# Design review: a minibinder against 2-oxo-4-hydroxy-4-carboxy-5-ureidoimidazoline decarboxylase

A phenylalanine stands out on this helical site, among aliphatic, polar and charged neighbours. The target is 2-oxo-4-hydroxy-4-carboxy-5-ureidoimidazoline decarboxylase from Lentibacillus, and the binder has 77 residues. All structures and outcomes here come from computational prediction, with nothing measured at the bench.

Target sequence: MIALSPKLQDLNKLDKNDFVKETGFVFEDSPWIAEIAWSSRPFSSITELHQTMVNIVEGADRNKKLALVRAHPDLAAKVNMTPESVKEQSEAGLDQLSPQERQEFLAFNQAYTHKFEFPFIVAVKENTKDDIKTAMRERIANDRETELKTALQEIYKIARYRLEAISI

Starting binder: PKLTDKEIHRLRAAFFDVFFPVTDLVIPLMEEIEKKGKEKGYEEEGEELAAAVHNGMVDSFNGLSDRLEDFIEEVNS

In silico complex, binder last:
């Protein structure tokens, strides 16, 4: 048994509003996930907190899942990104794209969003620029329901990294 | 007979395999248009033409992609 981190111990003691203030950002513009997760306190690990939040999203209706996915910024977007998204994309080198690469990503984002009606989402921390291009080529061929599930899995990875960053 | 999931994936993959090489060709054209417009004192006109080329490419691809999806739906209806 690993002792609880001081941060996790603090999170377990927060009322709902403060808990949501501290953790709600891990899912873009979707504080309802943290609001529901609060009821499952105390959490014994960041993994348990993360899995609780994932289960909440998995149990939500399709419209809530779509709203969550649509709240995320396009890859390499210049506007409407949270500080966390900006930092994550910068660490993956997406702020250093050549003009040619940026136009390629723009054209892809337009084609992808036309087909799926939500933005292309990938957890950039795990991926190089070339990995992202490979994922683009593979995923645009998916049917819509498969791609919604894939996008959610990427969102769950992003949320995990953001939760881990809080608990440092 | 209906298209299988594997056949559908293959059609979509083949279709999008065309998109990426086309963007590789069109993007340098857009950049050359903008560069020459700027060099020759027609910066605004160059930017407008490059944007039109970009939008035309994406709109044409999206239209053709929609027709592919309509074909898949029609065969499997």
């Amino acid at each position: 048994m690993i002792a609880l981190s001081p941060k996790l111990q603090d999170l377990n003691k927060l009322d709902k509003n403060d808990f949501v203030k501290e953790t709600g950002f891990v899912f873009e513009d979707s504080p309802w996930i943290a609001e529901i997760a609060w009821s499952s306190r105390p959490f014994s690990s960041i993994t348990e907190l993360h899995q609780t939040m994932v289960n909440i999203v998995e149990g939500a209706d399709r419209n809530k899942k779509l709203a969550l996915v649509r709240a995320h910024p396009d890859l390499a977007a210049k506007v409407n990104m949270t500080p966390e998204s900006v930092k994550e994309q910068s660490e993956a080198g997406l702020d250093q794209l050549s003009p040619q690469e940026r136009q390629e990503f723009l054209a892809f984002n337009q084609a992808y969003t036309h087909k799926f009606e939500f933005p292309f989402i990938v957890a950039v921390k795990e991926n190089t620029k070339d990995d992202i291009k490979t994922a683009m080529r593979e995923r645009i061929a998916n049917d819509r329901e498969t791609e919604l599930k894939t996008a959610l899995q990427e969102i769950y990875k992003i949320a995990r990294y953001r939760l881990e960053a809080i608990s440092i | 007979p209906k298209l299988t999931d594997k056949e559908i994936h293959r059609l979509r993959a083949a279709f999008f395999d065309v998109f990426f090489p086309v963007t590789d060709l069109v993007i340098p054209l857009m950049e050359e248009i903008e560069k020459k417009g700027k060099e020759k004192g027609y910066e605004e006109e160059g930017e407008e033409l490059a944007a039109a080329v970009h939008n035309g490419m994406v709109d044409s691809f999206n239209g053709l992609s929609d027709r592919l999806e309509d074909f898949i739906e029609e065969v499997n209806s």

Residues numbered 100 and above belong to the target, including that phenylalanine, F108; lower numbers refer to the binder. Each mutant is built on and compared with the parent, the best design so far.

## The aromatic centre and the helix 2 flank

The first mutant combines F20->L, M57->F and F61->I. F20 rests against target F108 and R137, M57 grazes A107, and F61 has no lasting target contact. Predicted affinity falls sharply, and no reliable bound arrangement emerges. Losing the F20 ring may matter, but the other mutations could also disturb the binder's own packing.

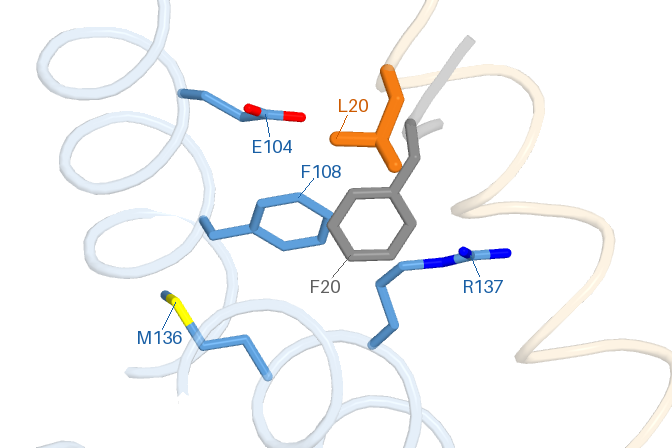
F20->L near target E104, F108, M136 and R137, with the old side chain gray, the new one orange and target residues blue. In every panel, a dashed line is a polar contact in that particular model; the text goes by what most predictions agree on, which may be fewer bonds.

M30->L comes with N62->S, changing a residue that brushes target Q103 and one that lies against H114. The mutant scores far below the parent, and its placement is uncertain. Serine may be too short to support H114.

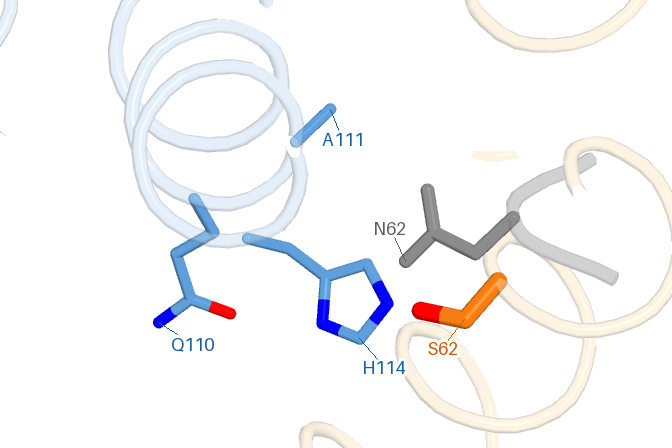
N62->S beside target Q110, A111 and H114.

H9->K, V58->P and F61->L are tried together. H9 skims target E138 and A141, V58 meets A107 and Q110, and F61 lacks a steady partner. The modelled interaction gets much weaker, with no dependable pose. Proline is a likely culprit, since it interrupts a helix's backbone hydrogen bonding.

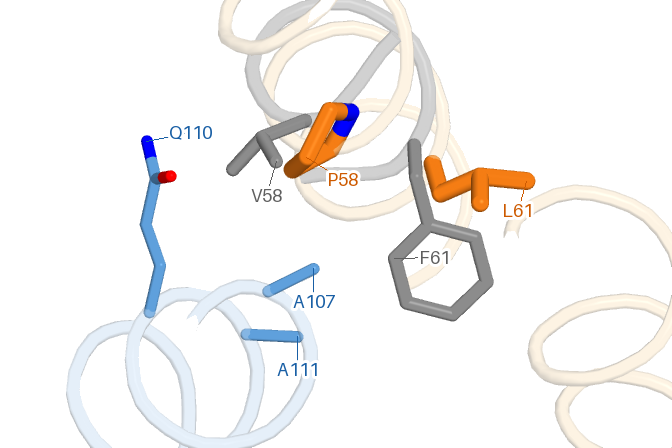
V58->P and F61->L opposite target A107, Q110 and A111.

H9->N and F20->Y alter the light touch on target E138 and A141 and the ring against F108 and R137. Predicted affinity decreases greatly, leaving the new contacts unresolved. The site may not accommodate an added hydroxyl, though the two effects cannot be separated.

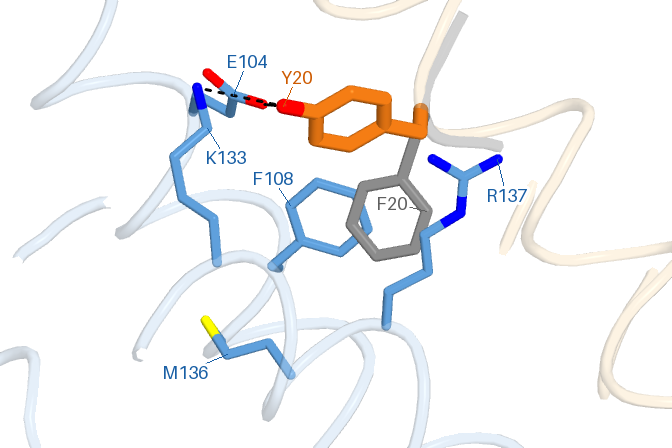
F20->Y among target E104, F108, K133, M136 and R137.

The next mutant carries T23->V, E31->W and N62->K. T23 just reaches target A107, E31 hydrogen-bonds to Q100, and N62 contacts H114. The set is predicted to weaken binding and yields no trustworthy pose. Losing the Q100 bond, or bringing a positive charge toward target K115, could contribute.

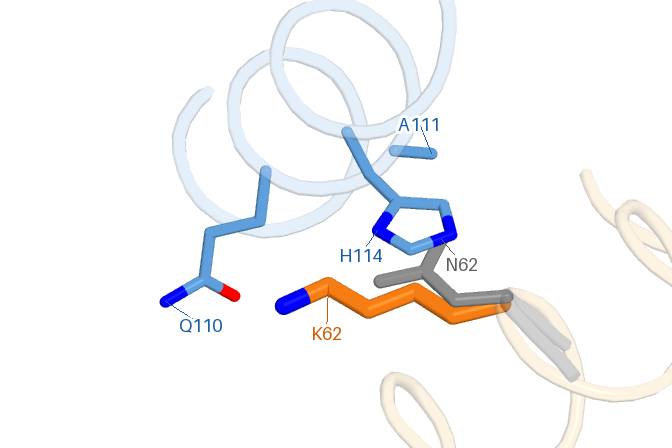
N62->K with target Q110, A111 and H114.

S65->Y, alone, replaces a serine with no regular target contact. Predicted affinity falls steeply, and the binder cannot be placed with confidence. The contacts do not explain why.

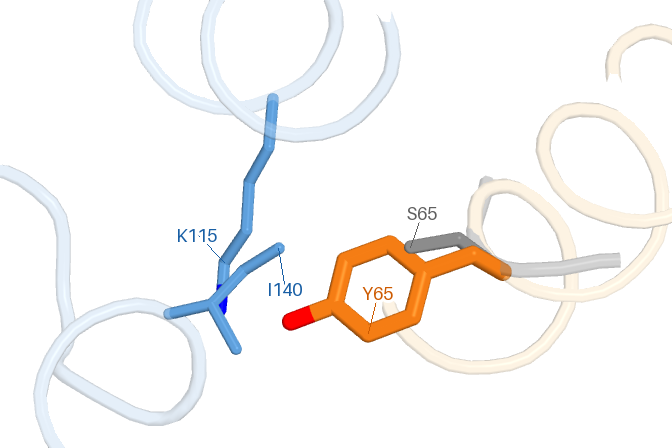
S65->Y laid onto the parent's pose, near target K115 and I140.

F20->E puts a carboxylate where the ring meets target F108 and R137. It scores below the parent. E20 still touches F108 and forms salt bridges with K133 and R137, but sits near the negatively charged E104. Repulsion and lost aromatic surface probably outweigh the new ion pairs. The starting design remains the parent.

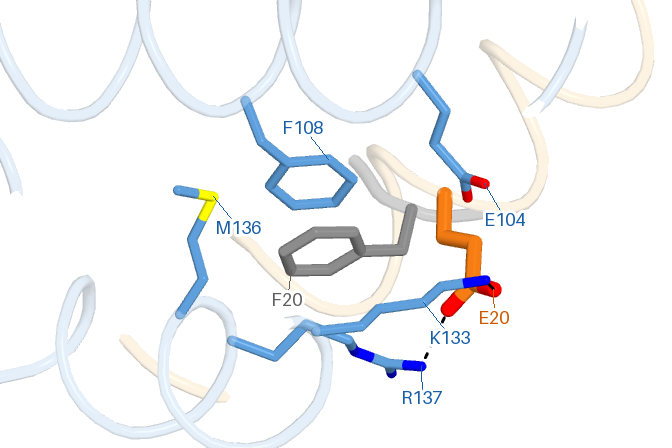
F20->E among target E104, F108, K133, M136 and R137.

## Around target K115 and I140

D5->K, F16->Y and S65->Y come as a set. Of the old residues, only F16 steadily touches the target, at K115 and I140. Predicted affinity increases, and this mutant becomes the parent. Y16 retains I140, Y65 lies against K115 and hydrogen-bonds to it, and K5 stays unengaged. Elsewhere, binder F20 gains I140 while F19 loses F108. Since S65->Y alone is strongly unfavorable, its effect appears to depend on the accompanying mutations, perhaps through how positions 16 and 65 share K115.

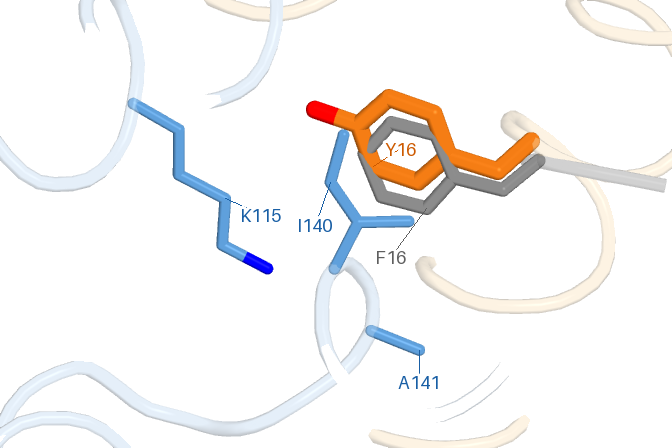
F16->Y beside target K115, I140 and A141.

R12->H replaces an arginine that contacts target A141 and D143 and lies close to the similarly charged K115. The modelled interaction gets stronger, so H12 is carried forward. It keeps A141 and hydrogen-bonds to K115, while Y65 gives up its own bond to that lysine. Exchanging repulsion for a largely neutral acceptor is the likely benefit.

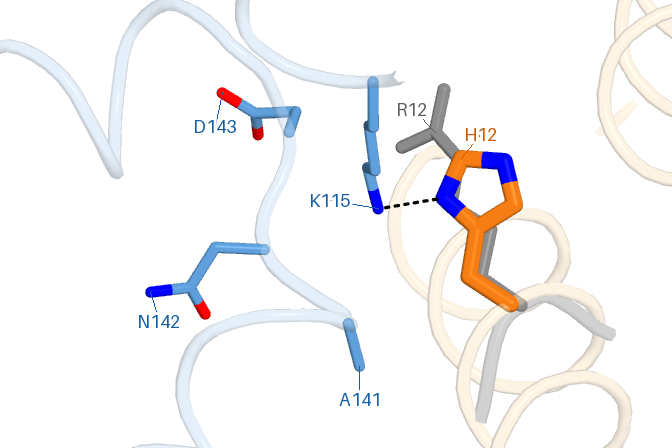
R12->H near target K115, A141, N142 and D143.

## The hydrophobic patch and its rims

F20->Q is paired with H54->L. F20 now touches target F108, R137 and I140, while H54 covers L106 and A107 and hydrogen-bonds to Q110. The pair is predicted to weaken binding greatly, and no credible pose results. Removing both rings may cost too much packing surface.

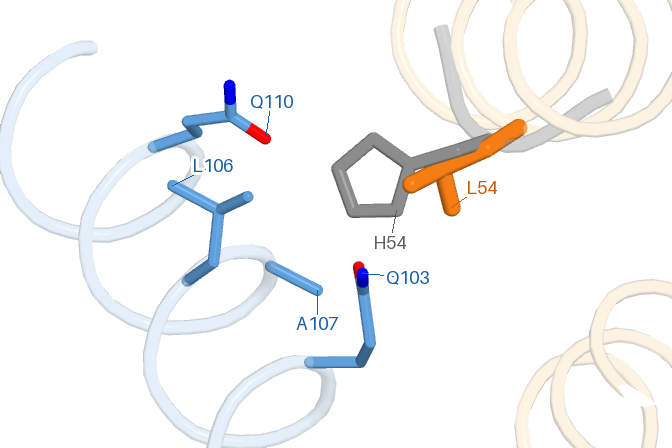
H54->L laid onto the parent's pose, with target Q103, L106, A107 and Q110.

Near the binder's N terminus, K5->Y and A13->H change a lysine without a stable target partner and an alanine that grazes A141. Predicted affinity decreases. Y5 touches and hydrogen-bonds to target D143, and H13 settles against A141, so the contacts give no clear reason for the loss.

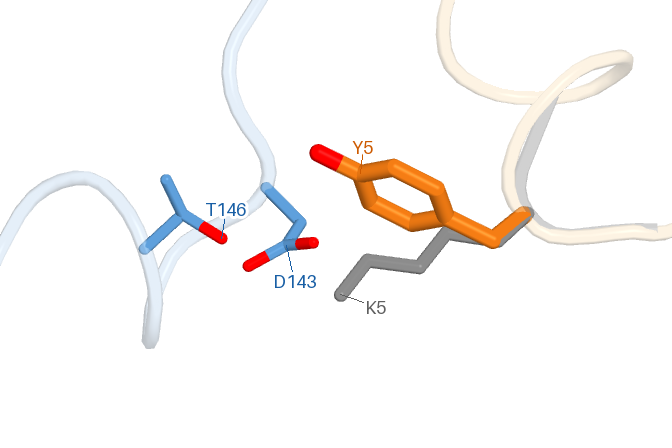
K5->Y beside target D143 and T146.

I27->V, N62->K and Y65->F span both contacting helices. I27 sits among target Q100, Q103 and E104, N62 meets H114 with a backbone hydrogen bond, and Y65 leans on K115. This mutant scores far below the parent and has no well-defined placement. Both mutants containing K62 fare poorly, which makes it suspect, but neither isolates it.

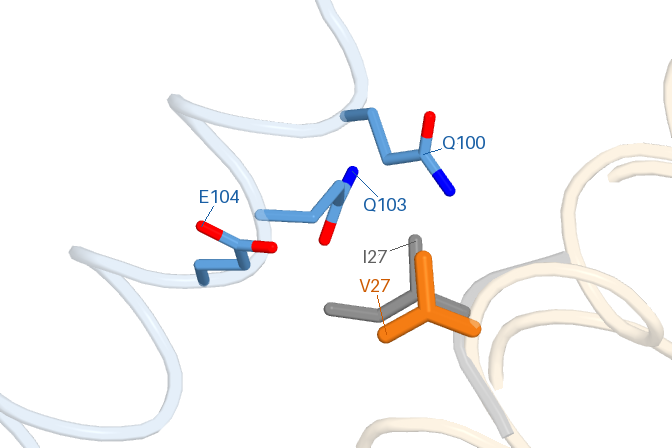
I27->V laid onto the parent's pose, among target Q100, Q103 and E104.

F20->L and N62->D change the ring at target F108, R137 and I140 and the amide at H114. Predicted affinity falls a long way. The binder adopts a different pose, with L20 against A111, K115 and I140 and D62 in a salt bridge with R137. Reduced central packing and a new charge may together favor this poorer arrangement.

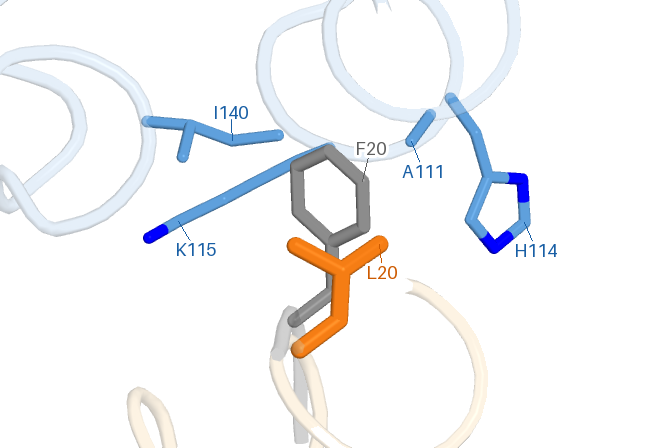
F20->L with the old binder laid onto the new pose, near target A111, H114, K115 and I140.

## The K115 and L106 sides of the site

Y16->H shrinks a ring that, in the current parent, contacts both target K115 and I140. The modelled interaction gets much weaker. H16 keeps both partners, but binder H12 loses its K115 hydrogen bond and H54 loses L106. A new bond from H9 to the A141 backbone and a contact between F61 and A111 do not compensate. The smaller, more polar ring may shift how the whole binder sits.

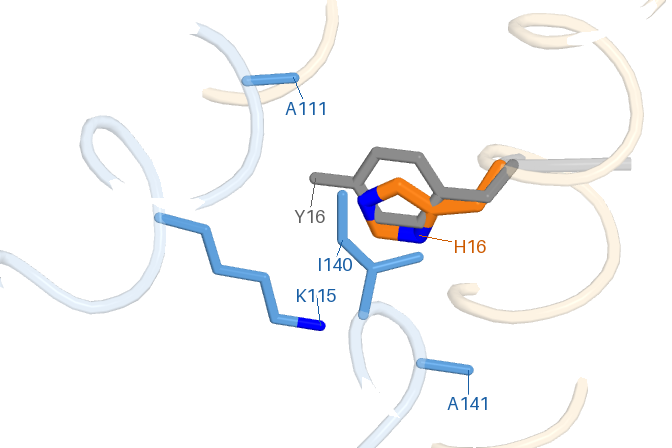
Y16->H with target A111, K115, I140 and A141.

H12->N and H54->F replace two histidines. H12 bonds to target K115 and touches A141, while H54 contacts L106 and A107 and bonds to Q110. Predicted affinity rises, and both mutations are kept. N12 preserves its predecessor's contacts, and F54 covers L106 and A107 without the Q110 bond. A nonpolar ring plausibly suits that aliphatic patch, although either mutation could supply the gain.

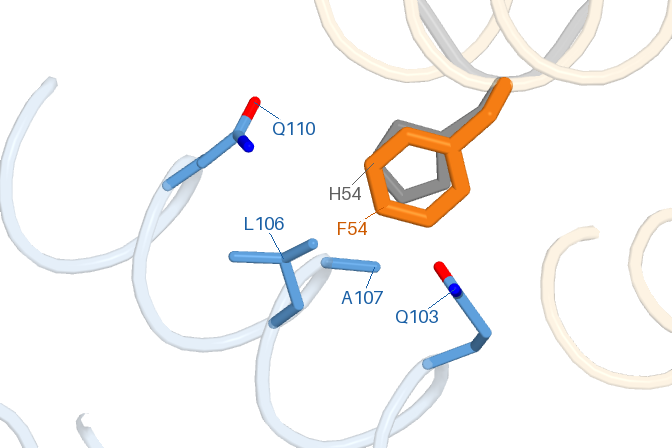
H54->F opposite target Q103, L106, A107 and Q110.

## The whole interface

This last mutant is the best design overall. It carries D5->K, R12->N, F16->Y, H54->F and S65->Y, scores far above the start, and has a confidently predicted interface.

Final binder: PKLTKKEIHRLNAAFYDVFFPVTDLVIPLMEEIEKKGKEKGYEEEGEELAAAVFNGMVDSFNGLYDRLEDFIEEVNS

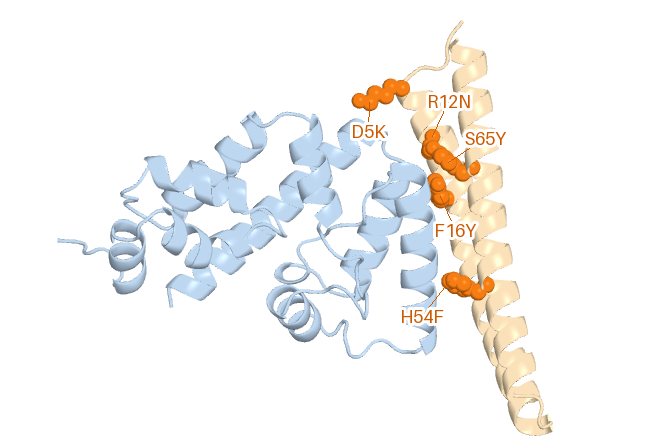
The final complex, with the target pale blue, the binder pale orange and side chains that differ from the start as orange spheres.

The predictions favor an aromatic binder face: F20 against target F108, R137 and I140, Y16 against K115 and I140, and F54 over L106 and A107. Binder F19 and V58 add nonpolar packing around A107, and I27 extends it toward Q100. Beside target K115, position 12 does better with a neutral hydrogen-bond acceptor than with arginine, while Y65 is favored only in the company of Y16 and K5.

Polar residues line the rim of the best model, with binder E31 at Q100, N62 and D66 at H114, and E69 in a salt bridge with R144. None of these is tested alone, though every mutant that alters N62 scores below its parent.

The predictions argue against histidine at 16 and glutamate at 20. With less certainty, because the mutations come in groups, they also disfavor the other replacements tried for F20 and a proline in helix 2. Extra hydrogen bonds or salt bridges do not by themselves ensure higher predicted affinity, particularly when they cost aromatic packing.